# Side-chain edits in a minibinder against a DUF1642 protein

Target, a DUF1642 domain-containing protein from Aerococcaceae: MGIFDLFKRKKNVKVEHENTQPTQVTEDFVGLKLSTNTLNVIEPTNEQINQAAEVAINAFDEFVLLEWRSQGGQFAFIQGIGFGTSYRLEYAPIGSQAGYAYVVEGVSLEDAQSYFFEFAEQHKVNFDASWQWQAIV

Starting minibinder, 79 residues: SAIAERVRELYRAGDEASIEELIRLISEASGLDEETARQIVEAARNGELLNDIISPEEYHRGDQRARLIHFIVIFLQHQ

Predicted starting complex, target first:
Amino acid sequence: MGIFDLFKRKKNVKVEHENTQPTQVTEDFVGLKLSTNTLNVIEPTNEQINQAAEVAINAFDEFVLLEWRSQGGQFAFIQGIGFGTSYRLEYAPIGSQAGYAYVVEGVSLEDAQSYFFEFAEQHKVNFDASWQWQAIV
Amino acid sequence: SAIAERVRELYRAGDEASIEELIRLISEASGLDEETARQIVEAARNGELLNDIISPEEYHRGDQRARLIHFIVIFLQHQ
């Protein structure tokens, strides 16, 4: 799978790869999707989400990604990255600029699972001023 | 985990031999090739964003490889 040649052109924005359509295509879906390094689950159960979060918090090569796509093709996500006993969460609401997210760190497993559950149910999370909007990619 | 602890140790040590072992370990544990693992380690050490390795648009689309690369860089930067 050749996927990221587009990322190697530092100043070249031209016709060569005008956007992302000539490279690896992510699957089209409407609704909720759970992804980890090893799983892709459409319309995951709360049990699947909680188990993924329990595994990923102390795993080197795992993450928890919940994505929601509207019928109009807009999407939002929340992602958890674990550091043993806590999570960093990255939340991109619908309409976010690509590569940016609200970021919070030091989140307990229980609180992270609560945020994941909120996102799964409402497709957004209620966050407070401790979350910081920043470039992540 | 034992792999996560070893990754932290090698990254913190920071000498040339430790960094080369780290690159190999990341490649083996993640399945990414060594060139990509090297780019990850270099980006983490320099405090750089990943836009030379992955595009914001591909990351935004939920590409699993892009998500794994992002995870590893963030994991290293927390050492």
């Amino acid at each position: 799978m050749g996927i990221f040649d587009l990322f190697k052109r530092k100043k070249n924005v031209k016709v060569e790869h005008e956007n992302t359509q000539p490279t690896q295509v992510t699957e089209d879906f409407v609704g909720l999707k759970l992804s980890t390094n090893t799983l892709n689950v459409i319309e995951p159960t709360n049990e699947q989400i909680n188990q993924a979060a329990e595994v990923a918090i102390n795993a080197f090569d795992e993450f928890v990604l919940l994505e929601w796509r509207s019928q109009g093709g807009q999407f939002a996500f929340i992602q958890g990255i674990g550091f043993g006993t806590s999570y960093r969460l990255e939340y991109a609401p619908i309409g976010s600029q690509a590569g940016y997210a609200y970021v919070v760190e030091g989140v307990s497993l229980e609180d992270a699972q609560s945020y994941f559950f909120e996102f799964a149910e409402q497709h957004k999370v209620n966050f407070d001023a401790s979350w910081q909007w920043q470039a992540i990619v | 985990s034992a792999i996560a602890e070893r990754v932290r140790e090698l990254y913190r040590a920071g000498d040339e031999a430790s960094i080369e072992e780290l690159i190999r370990l990341i490649s083996e544990a993640s399945g990414l090739d060594e060139e990509t693992a090297r780019q990850i380690v270099e980006a983490a050490r320099n405090g750089e964003l990943l836009n030379d390795i992955i595009s914001p648009e591909e990351y935004h689309r939920g590409d699993q490889r892009a998500r794994l690369i992002h995870f590893i860089v963030i994991f290293l930067q927390h050492q």

The site combined a target β-sheet face, including Phe77, Gln79, Ile81, Arg88 and Glu90, with the loop from Ala59 to Phe63 and the C-terminal Ile136 and Val137. Binder helix 5 lay across it, flanked by helices 1 and 4. All structures and outcomes were computed, and none was measured by experiment. Every edit was made to the binder, and each trial was compared with the running best, initially the starting design.

## Trial 1: S55V and H78N

Both edits fell in loops. Ser55 grazed target Val137, while His78 lay against target Phe83 and hydrogen-bonded to Glu105. In predicted binding, the pair was a step backward and was dropped. Val55 found no stable partner, and Asn78 kept only the Phe83 contact. The shorter amide may have been unable to reach target Glu105, although neither edit was tested alone.

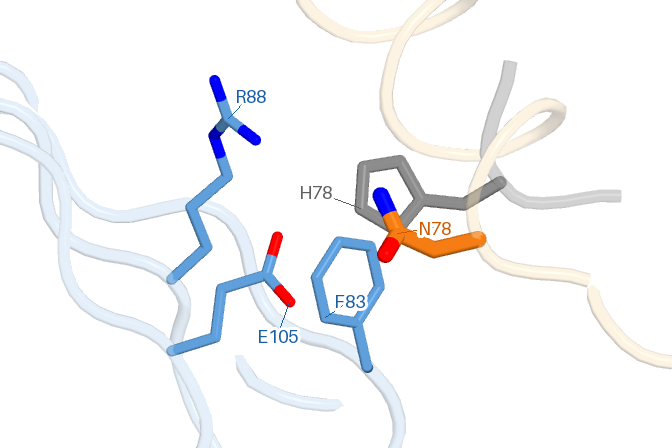
H78N beside target Phe83, Arg88 and Glu105, with the old side chain gray, the new one orange and target residues blue. Here and below, any dashes link polar atoms that lie close in one sampled model; the text follows the consensus of the predictions, so the two can differ.

## Trial 2: S1A

The N-terminal Ser1 shared a backbone-to-backbone hydrogen bond with target Asn58. S1A was predicted to hinder binding, so serine stayed. Ala1 only brushed that residue. Alanine offers the same backbone groups, so any effect on the bond was probably indirect, perhaps through the position of the terminus.

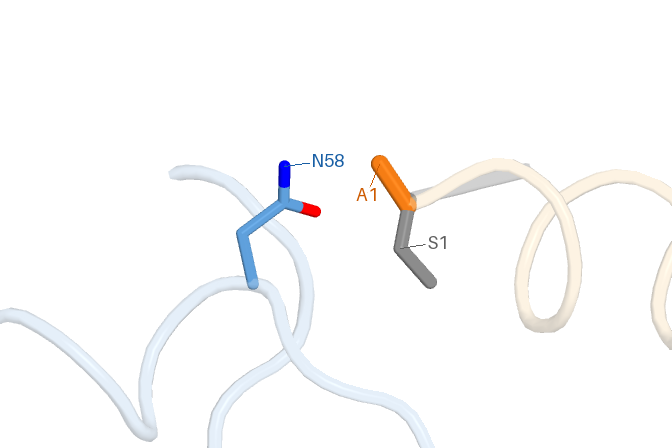
S1A near target Asn58, with the old binder overlaid on the new pose.

## Trial 3: E58H and R61H

In helix 4, Glu58 lightly touched target Phe7, and Arg61 made a backbone hydrogen bond to target Arg69. The edits were predicted to be neutral and were not kept. His58 had no lasting contact, while His61 leaned against and hydrogen-bonded to target Glu27. One peripheral bond had replaced another, apparently an even exchange.

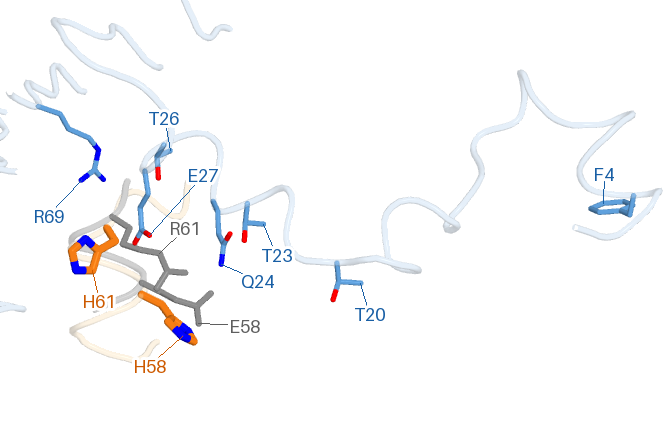
E58H and R61H with nearby target residues, including Gln24, Glu27 and Arg69.

## Trial 4: R8F and D52Q

Arg8 in helix 1 skimmed target Phe83 and Gly84, and the loop residue Asp52 had no regular partner. Modelled binding after these edits was weaker, and they were discarded. Phe8 reached target Phe60, while Gln52 stayed free. The binder also moved, separating its Val7 from target Phe60 and its Ile74 from target Phe83. The new ring may have displaced existing packing.

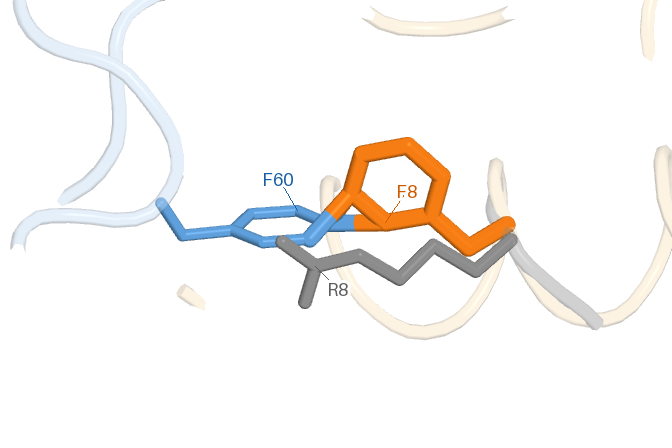
R8F beside target Phe60, with the old binder overlaid on the new pose.

## Trial 5: E48D

Glu48 sat in a loop without consistently touching the target. E48D was neither a predicted gain nor a loss, and was not adopted. Asp48 was equally uninvolved, as might be expected when a side chain off the interface is shortened but keeps its charge.

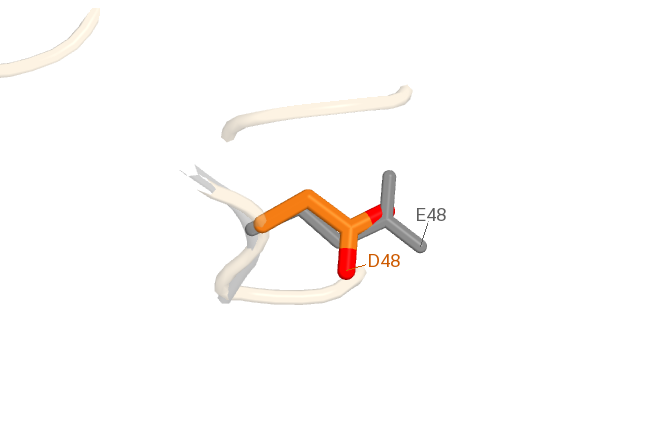
E48D, with the old binder overlaid on the new pose and no target residue close enough to draw.

## Trial 6: F71K

Phe71, in the middle of helix 5, rested against target Phe60, Asp61, Glu62, Phe63 and Ile81. F71K was predicted to help binding greatly and became the running best. Lys71 still touched target Phe60 and Ile81, and it hydrogen-bonded to the backbone of Ala59, Phe60 and Glu62. A slender, flexible chain probably fitted beside this loop better than a rigid ring, with the amine well placed to meet backbone carbonyls.

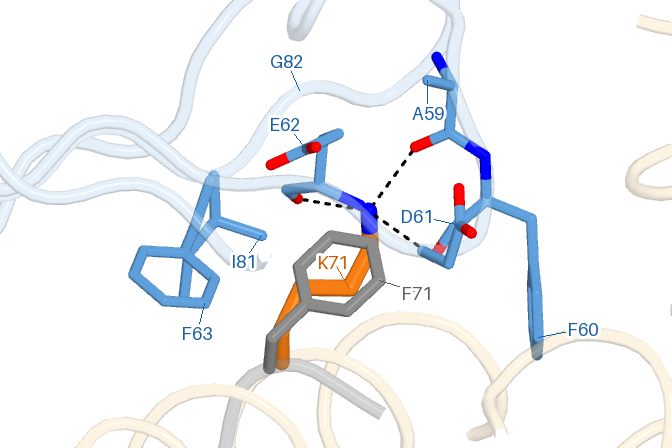
F71K beside target Ala59 through Phe63, Ile81 and Gly82.

## Trial 7: P56S and Y59K

In helix 4, Pro56 contacted target Ala98 and Val137. Tyr59 hydrogen-bonded to target Gln79 and Glu90 and lay against Ile136 and Val137. The pair was computed to be neutral and was set aside. The binder repositioned, with Ser56 losing contact and Lys59 retaining only target Val137. That so much could be lost without penalty suggested the Tyr59 hydrogen bonds were dispensable.

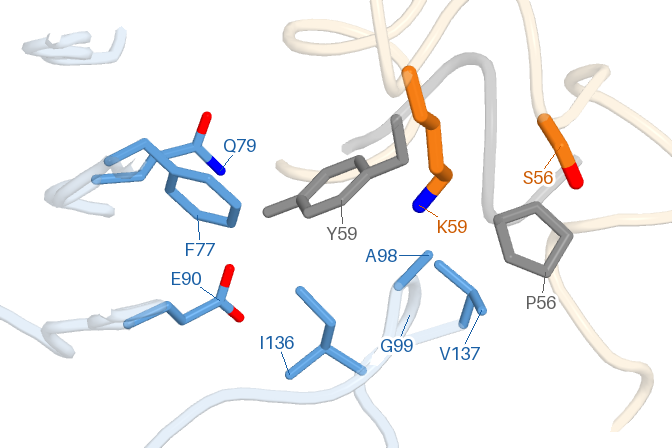
P56S and Y59K near target Gln79, Glu90, Ala98, Ile136 and Val137.

## Trial 8: I3R and R61Q

Ile3 in helix 1 rested on target Phe60, while Arg61 now only grazed target Glu67 and Phe75. Predicted binding was stronger, and both edits were carried forward. Arg3 preserved the Phe60 contact, and Gln61 lightly touched target Glu67 and Arg69. The contacts did not explain the gain. Adding positive charge near the acidic target loop, or removing it near target Arg69, might have contributed.

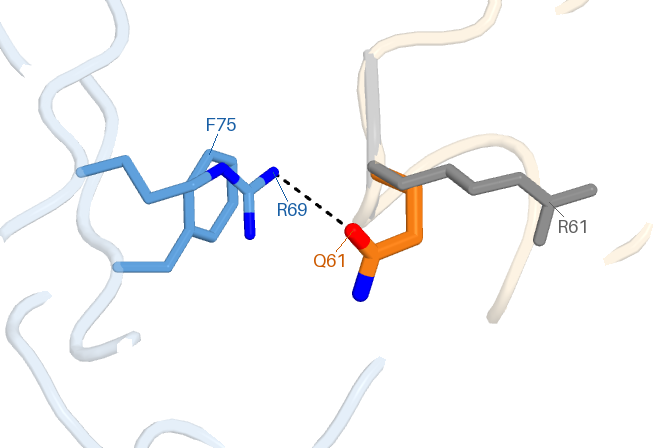
R61Q near target Arg69 and Phe75.

## Trial 9: R8I and K71L

Arg8 now hydrogen-bonded to target Asn58 and the Phe83 backbone. Lys71 bonded to the backbone of target Ala59 and Glu62 and touched Phe60, Phe63 and Ile81. The pair was neither better nor worse in predicted binding, and was not retained. Ile8 lost contact, while Leu71 nestled against target Phe60 through Phe63 and Ile81. Because leucine cannot form lysine's side-chain bonds, the earlier gain may have owed much to removing the ring.

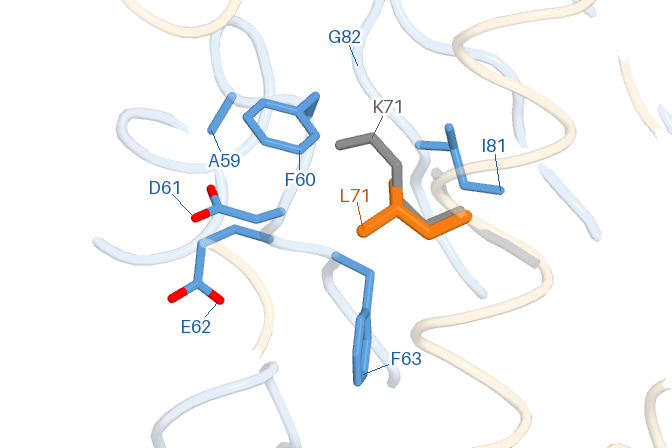
K71L beside target Ala59 through Phe63 and Ile81.

## Trial 10: R67Y and F75Y

In helix 5, Arg67 stretched across target Phe63, Leu65, Phe77 and Gln79, hydrogen-bonding to the last. Binder Phe75 contacted target Phe60 and Phe83. The edits were predicted to hinder binding and were dropped. Both tyrosines kept these neighbors, but Tyr67 made no bond to target Gln79. Losing that bond or the positive charge could have been responsible, as could placing the Tyr75 hydroxyl among nonpolar rings.

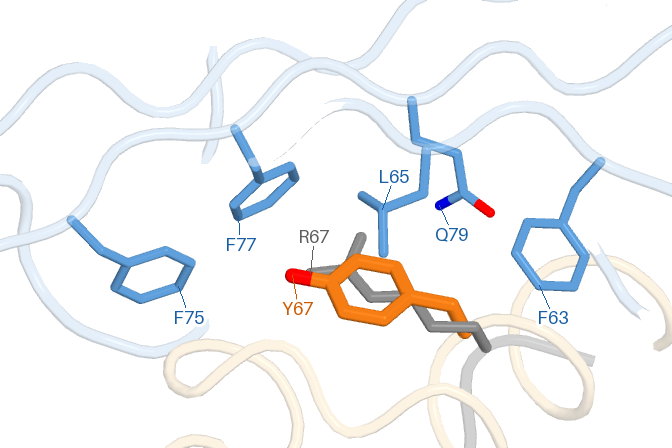
R67Y among target Phe63, Leu65, Phe75, Phe77 and Gln79.

## Trial 11: H70Y

His70 in helix 5 hydrogen-bonded to target Glu90 and touched Ile136. H70Y was predicted to be neutral, leaving the running best unchanged. Tyr70 spanned target Ile81, Glu90, Ile136 and Val137 and bonded to Arg88 and Glu90. Losses elsewhere, including the contact between binder Ile74 and target Ile81, may have offset this wider reach.

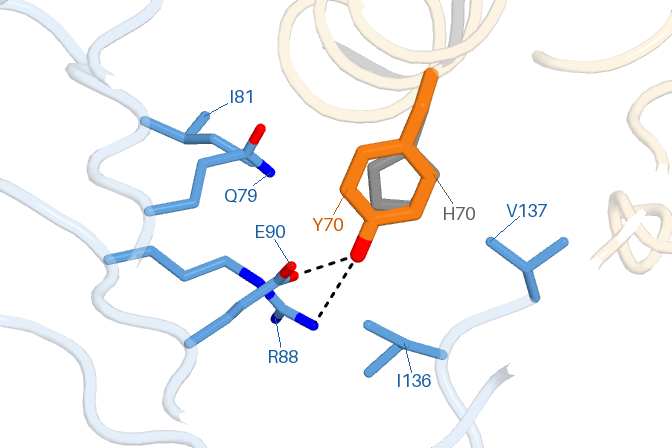
H70Y near target Ile81, Arg88, Glu90, Ile136 and Val137, with the old binder overlaid on the new pose.

## Trial 12: Y59F and H70Y

Tyr59 and His70 both hydrogen-bonded to target Glu90 and touched Ile136, with Tyr59 also reaching Gln79 and Val137. Modelled binding after the two edits was stronger, and both entered the running best. Phe59 kept target Ile136 and Val137 without the hydrogen bonds, while Tyr70 repeated its contacts from the previous trial. Since H70Y alone had been neutral, removing the hydroxyl at 59 appeared to matter in this background, perhaps by easing crowding near target Glu90. Y59F was not tested alone.

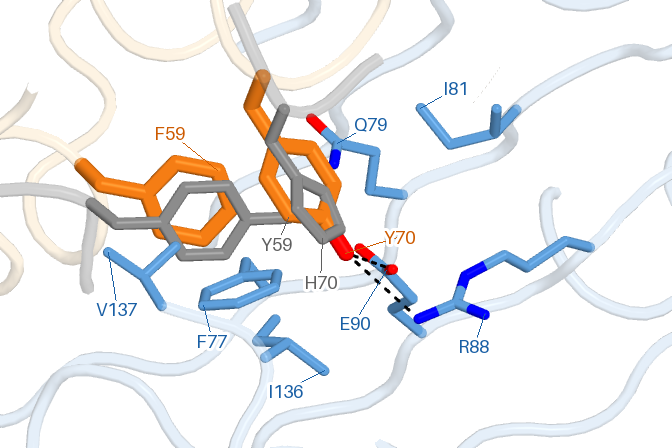
Y59F and H70Y around target Gln79, Arg88, Glu90, Ile136 and Val137.

## Trial 13: N51H and L68F

The loop residue Asn51 touched target Val137, and Leu68 in helix 5 lay against target Asn37 and Asp61. The pair brought no predicted gain or loss and was not kept. His51 and Phe68 retained the same partners, although the binder settled differently and its Arg3 formed a salt bridge with target Asp61. The polar surface beside position 68 probably offered little to a larger nonpolar group.

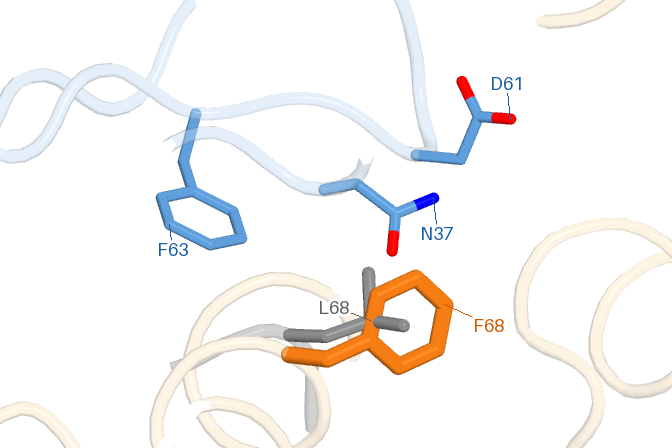
L68F near target Asn37, Asp61 and Phe63.

## Trial 14: Q64R

Gln64, early in helix 5, lay against target Asn37 and hydrogen-bonded to the backbone of Thr36 and Asn37. Q64R was computed to leave binding unchanged, so glutamine remained. Arg64 kept both interactions with target Asn37 but lost the Thr36 bond. Either long hydrogen-bond donor seemed adequate for this loop.

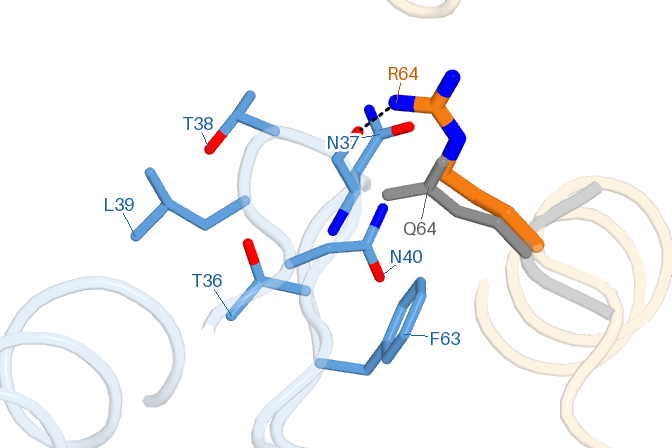
Q64R beside target Thr36 through Asn40.

## Trial 15: A4V and I74D

Ala4 in helix 1 brushed target Asn58 and Phe60, and Ile74 in helix 5 contacted target Phe83. The edits were predicted to be neutral and were set aside. Val4 reached target Ala59, while Asp74 exchanged the Phe83 contact for a salt bridge with target Arg88. The ion pair may only have repaid the lost packing and the cost of desolvating a charge.

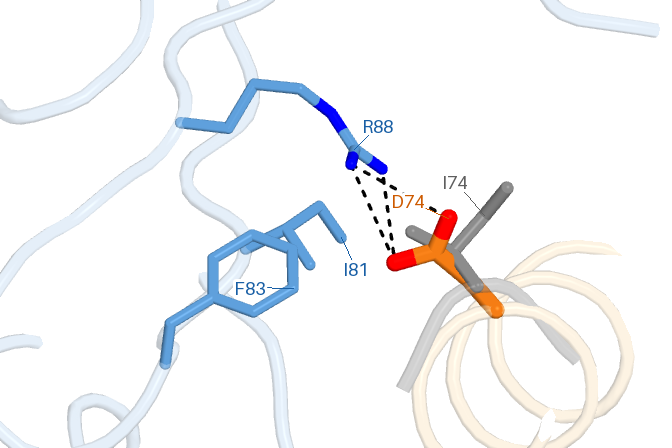
I74D near target Ile81, Phe83 and Arg88.

## Trial 16: H60W

His60 in helix 4 contacted target Phe75, Ser96 and Ala98. Predicted binding after H60W was about the same, and histidine stayed. Trp60 spread over target Phe75, Phe77, Ala92, Ala98, Gly99, Tyr100 and Ile136. The site evidently had room for an indole, but the contacts did not explain why this brought no benefit.

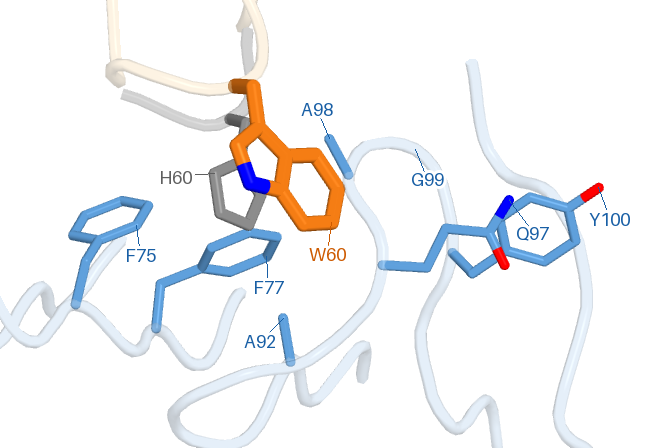
H60W among target Phe75, Phe77, Ala92 and Gln97 through Tyr100.

## Trial 17: E58R

Glu58 in helix 4 had no persistent target partner. E58R was neither an improvement nor a setback in predicted binding, and was not adopted. Arg58 likewise found none. Together with the earlier histidine, this charge reversal suggested a position outside the working interface.

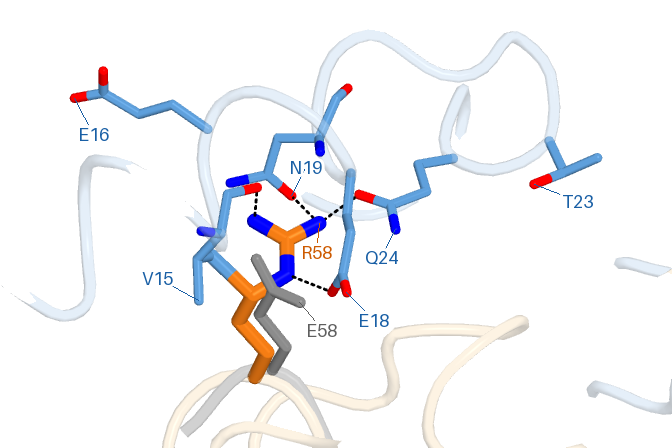
E58R near target Glu16, Glu18, Asn19, Thr23 and Gln24.

## Trial 18: Y70F

Tyr70 lay against target Ile81, Glu90, Ile136 and Val137, hydrogen-bonding to Arg88 and Glu90. Y70F had no clear effect on computed binding, so tyrosine remained. Phe70 preserved the packing without the hydrogen bonds, implying that the ring contributed more than the hydroxyl.

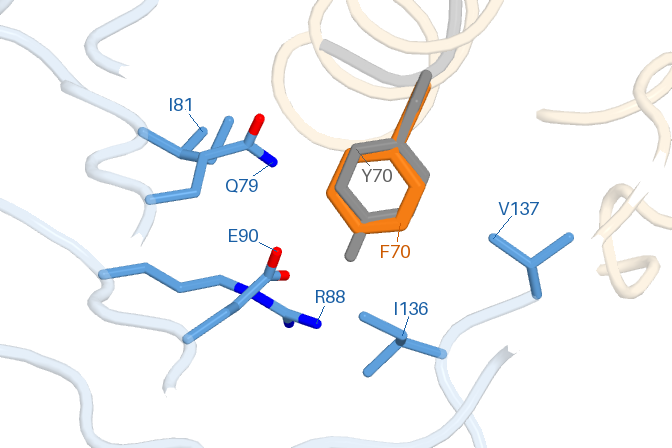
Y70F near target Ile81, Arg88, Glu90, Ile136 and Val137.

## Trial 19: G62F and K71Y

Gly62, in the loop before helix 5, skimmed target Leu65 and Glu67. Lys71 bonded to the backbone of target Ala59, Phe60 and Glu62 and touched Phe60, Phe63 and Ile81. The pair was predicted to be strongly detrimental and was discarded. The binder shifted, with Phe62 meeting target Phe7 and Lys11. Tyr71 lost the loop backbone bonds, instead contacting target Phe63, Gln79 and Ile81 and bonding to Gln79. A poor fit for rings at 71 would agree with earlier trials, but replacing a flexible glycine could also have caused the loss.

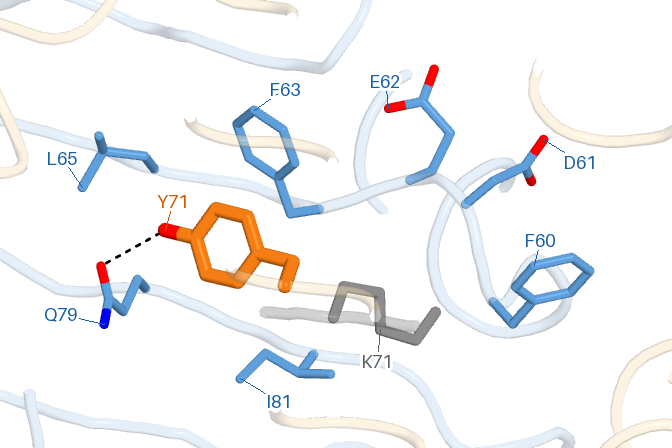
K71Y near target Phe60 through Phe63, Leu65, Gln79 and Ile81.

## Final design

The best design overall came from trial 12 and carried I3R, Y59F, R61Q, H70Y and F71K. Its interface was modelled with confidence, and its predicted binding was far better than at the start.

Final sequence: SARAERVRELYRAGDEASIEELIRLISEASGLDEETARQIVEAARNGELLNDIISPEEFHQGDQRARLIYKIVIFLQHQ

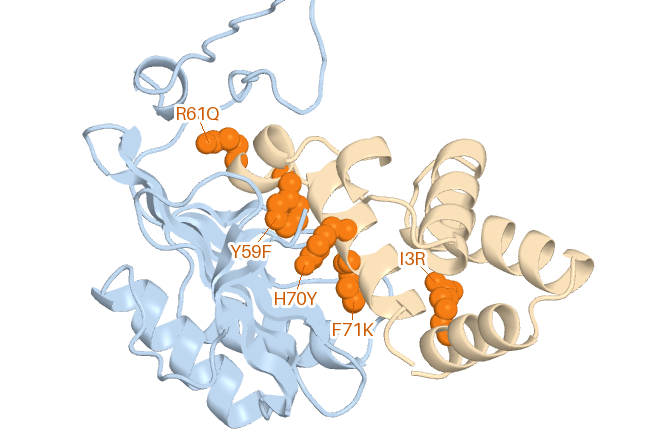
The final complex, with the target pale blue, the binder pale orange and side chains that differ from the start as orange spheres.

## What the predictions favored

Helix 5 carried the interface. At binder position 71, the predictions favored a non-aromatic side chain beside the target's Ala59 to Phe63 loop. Lysine gave the largest gain, and leucine matched it within a paired edit. They also favored phenylalanine at 59, against target Ile136 and Val137, combined with an aromatic ring at 70, whose hydroxyl was optional.

Around this core, the preferred design had Arg67 reaching target Gln79, a long donor at 64 facing the Asn37 backbone, and Ser1 beside target Asn58. Binder Arg3, Val7, Ile72 and Phe75 surrounded target Phe60, and His78 touched target Phe83. Arg3 and Gln61 were supported only as a pair.

The predictions argued against rings at 71 and alanine at 1. Bulk at 8 or 62, tyrosines at 67 and 75, and the S55V and H78N changes were suspect, but were seen only in combinations. Edits at 48 and 58, larger rings at 60 and 68, and a salt bridge from 74 brought no predicted gain, so added contacts alone were a poor guide for this target.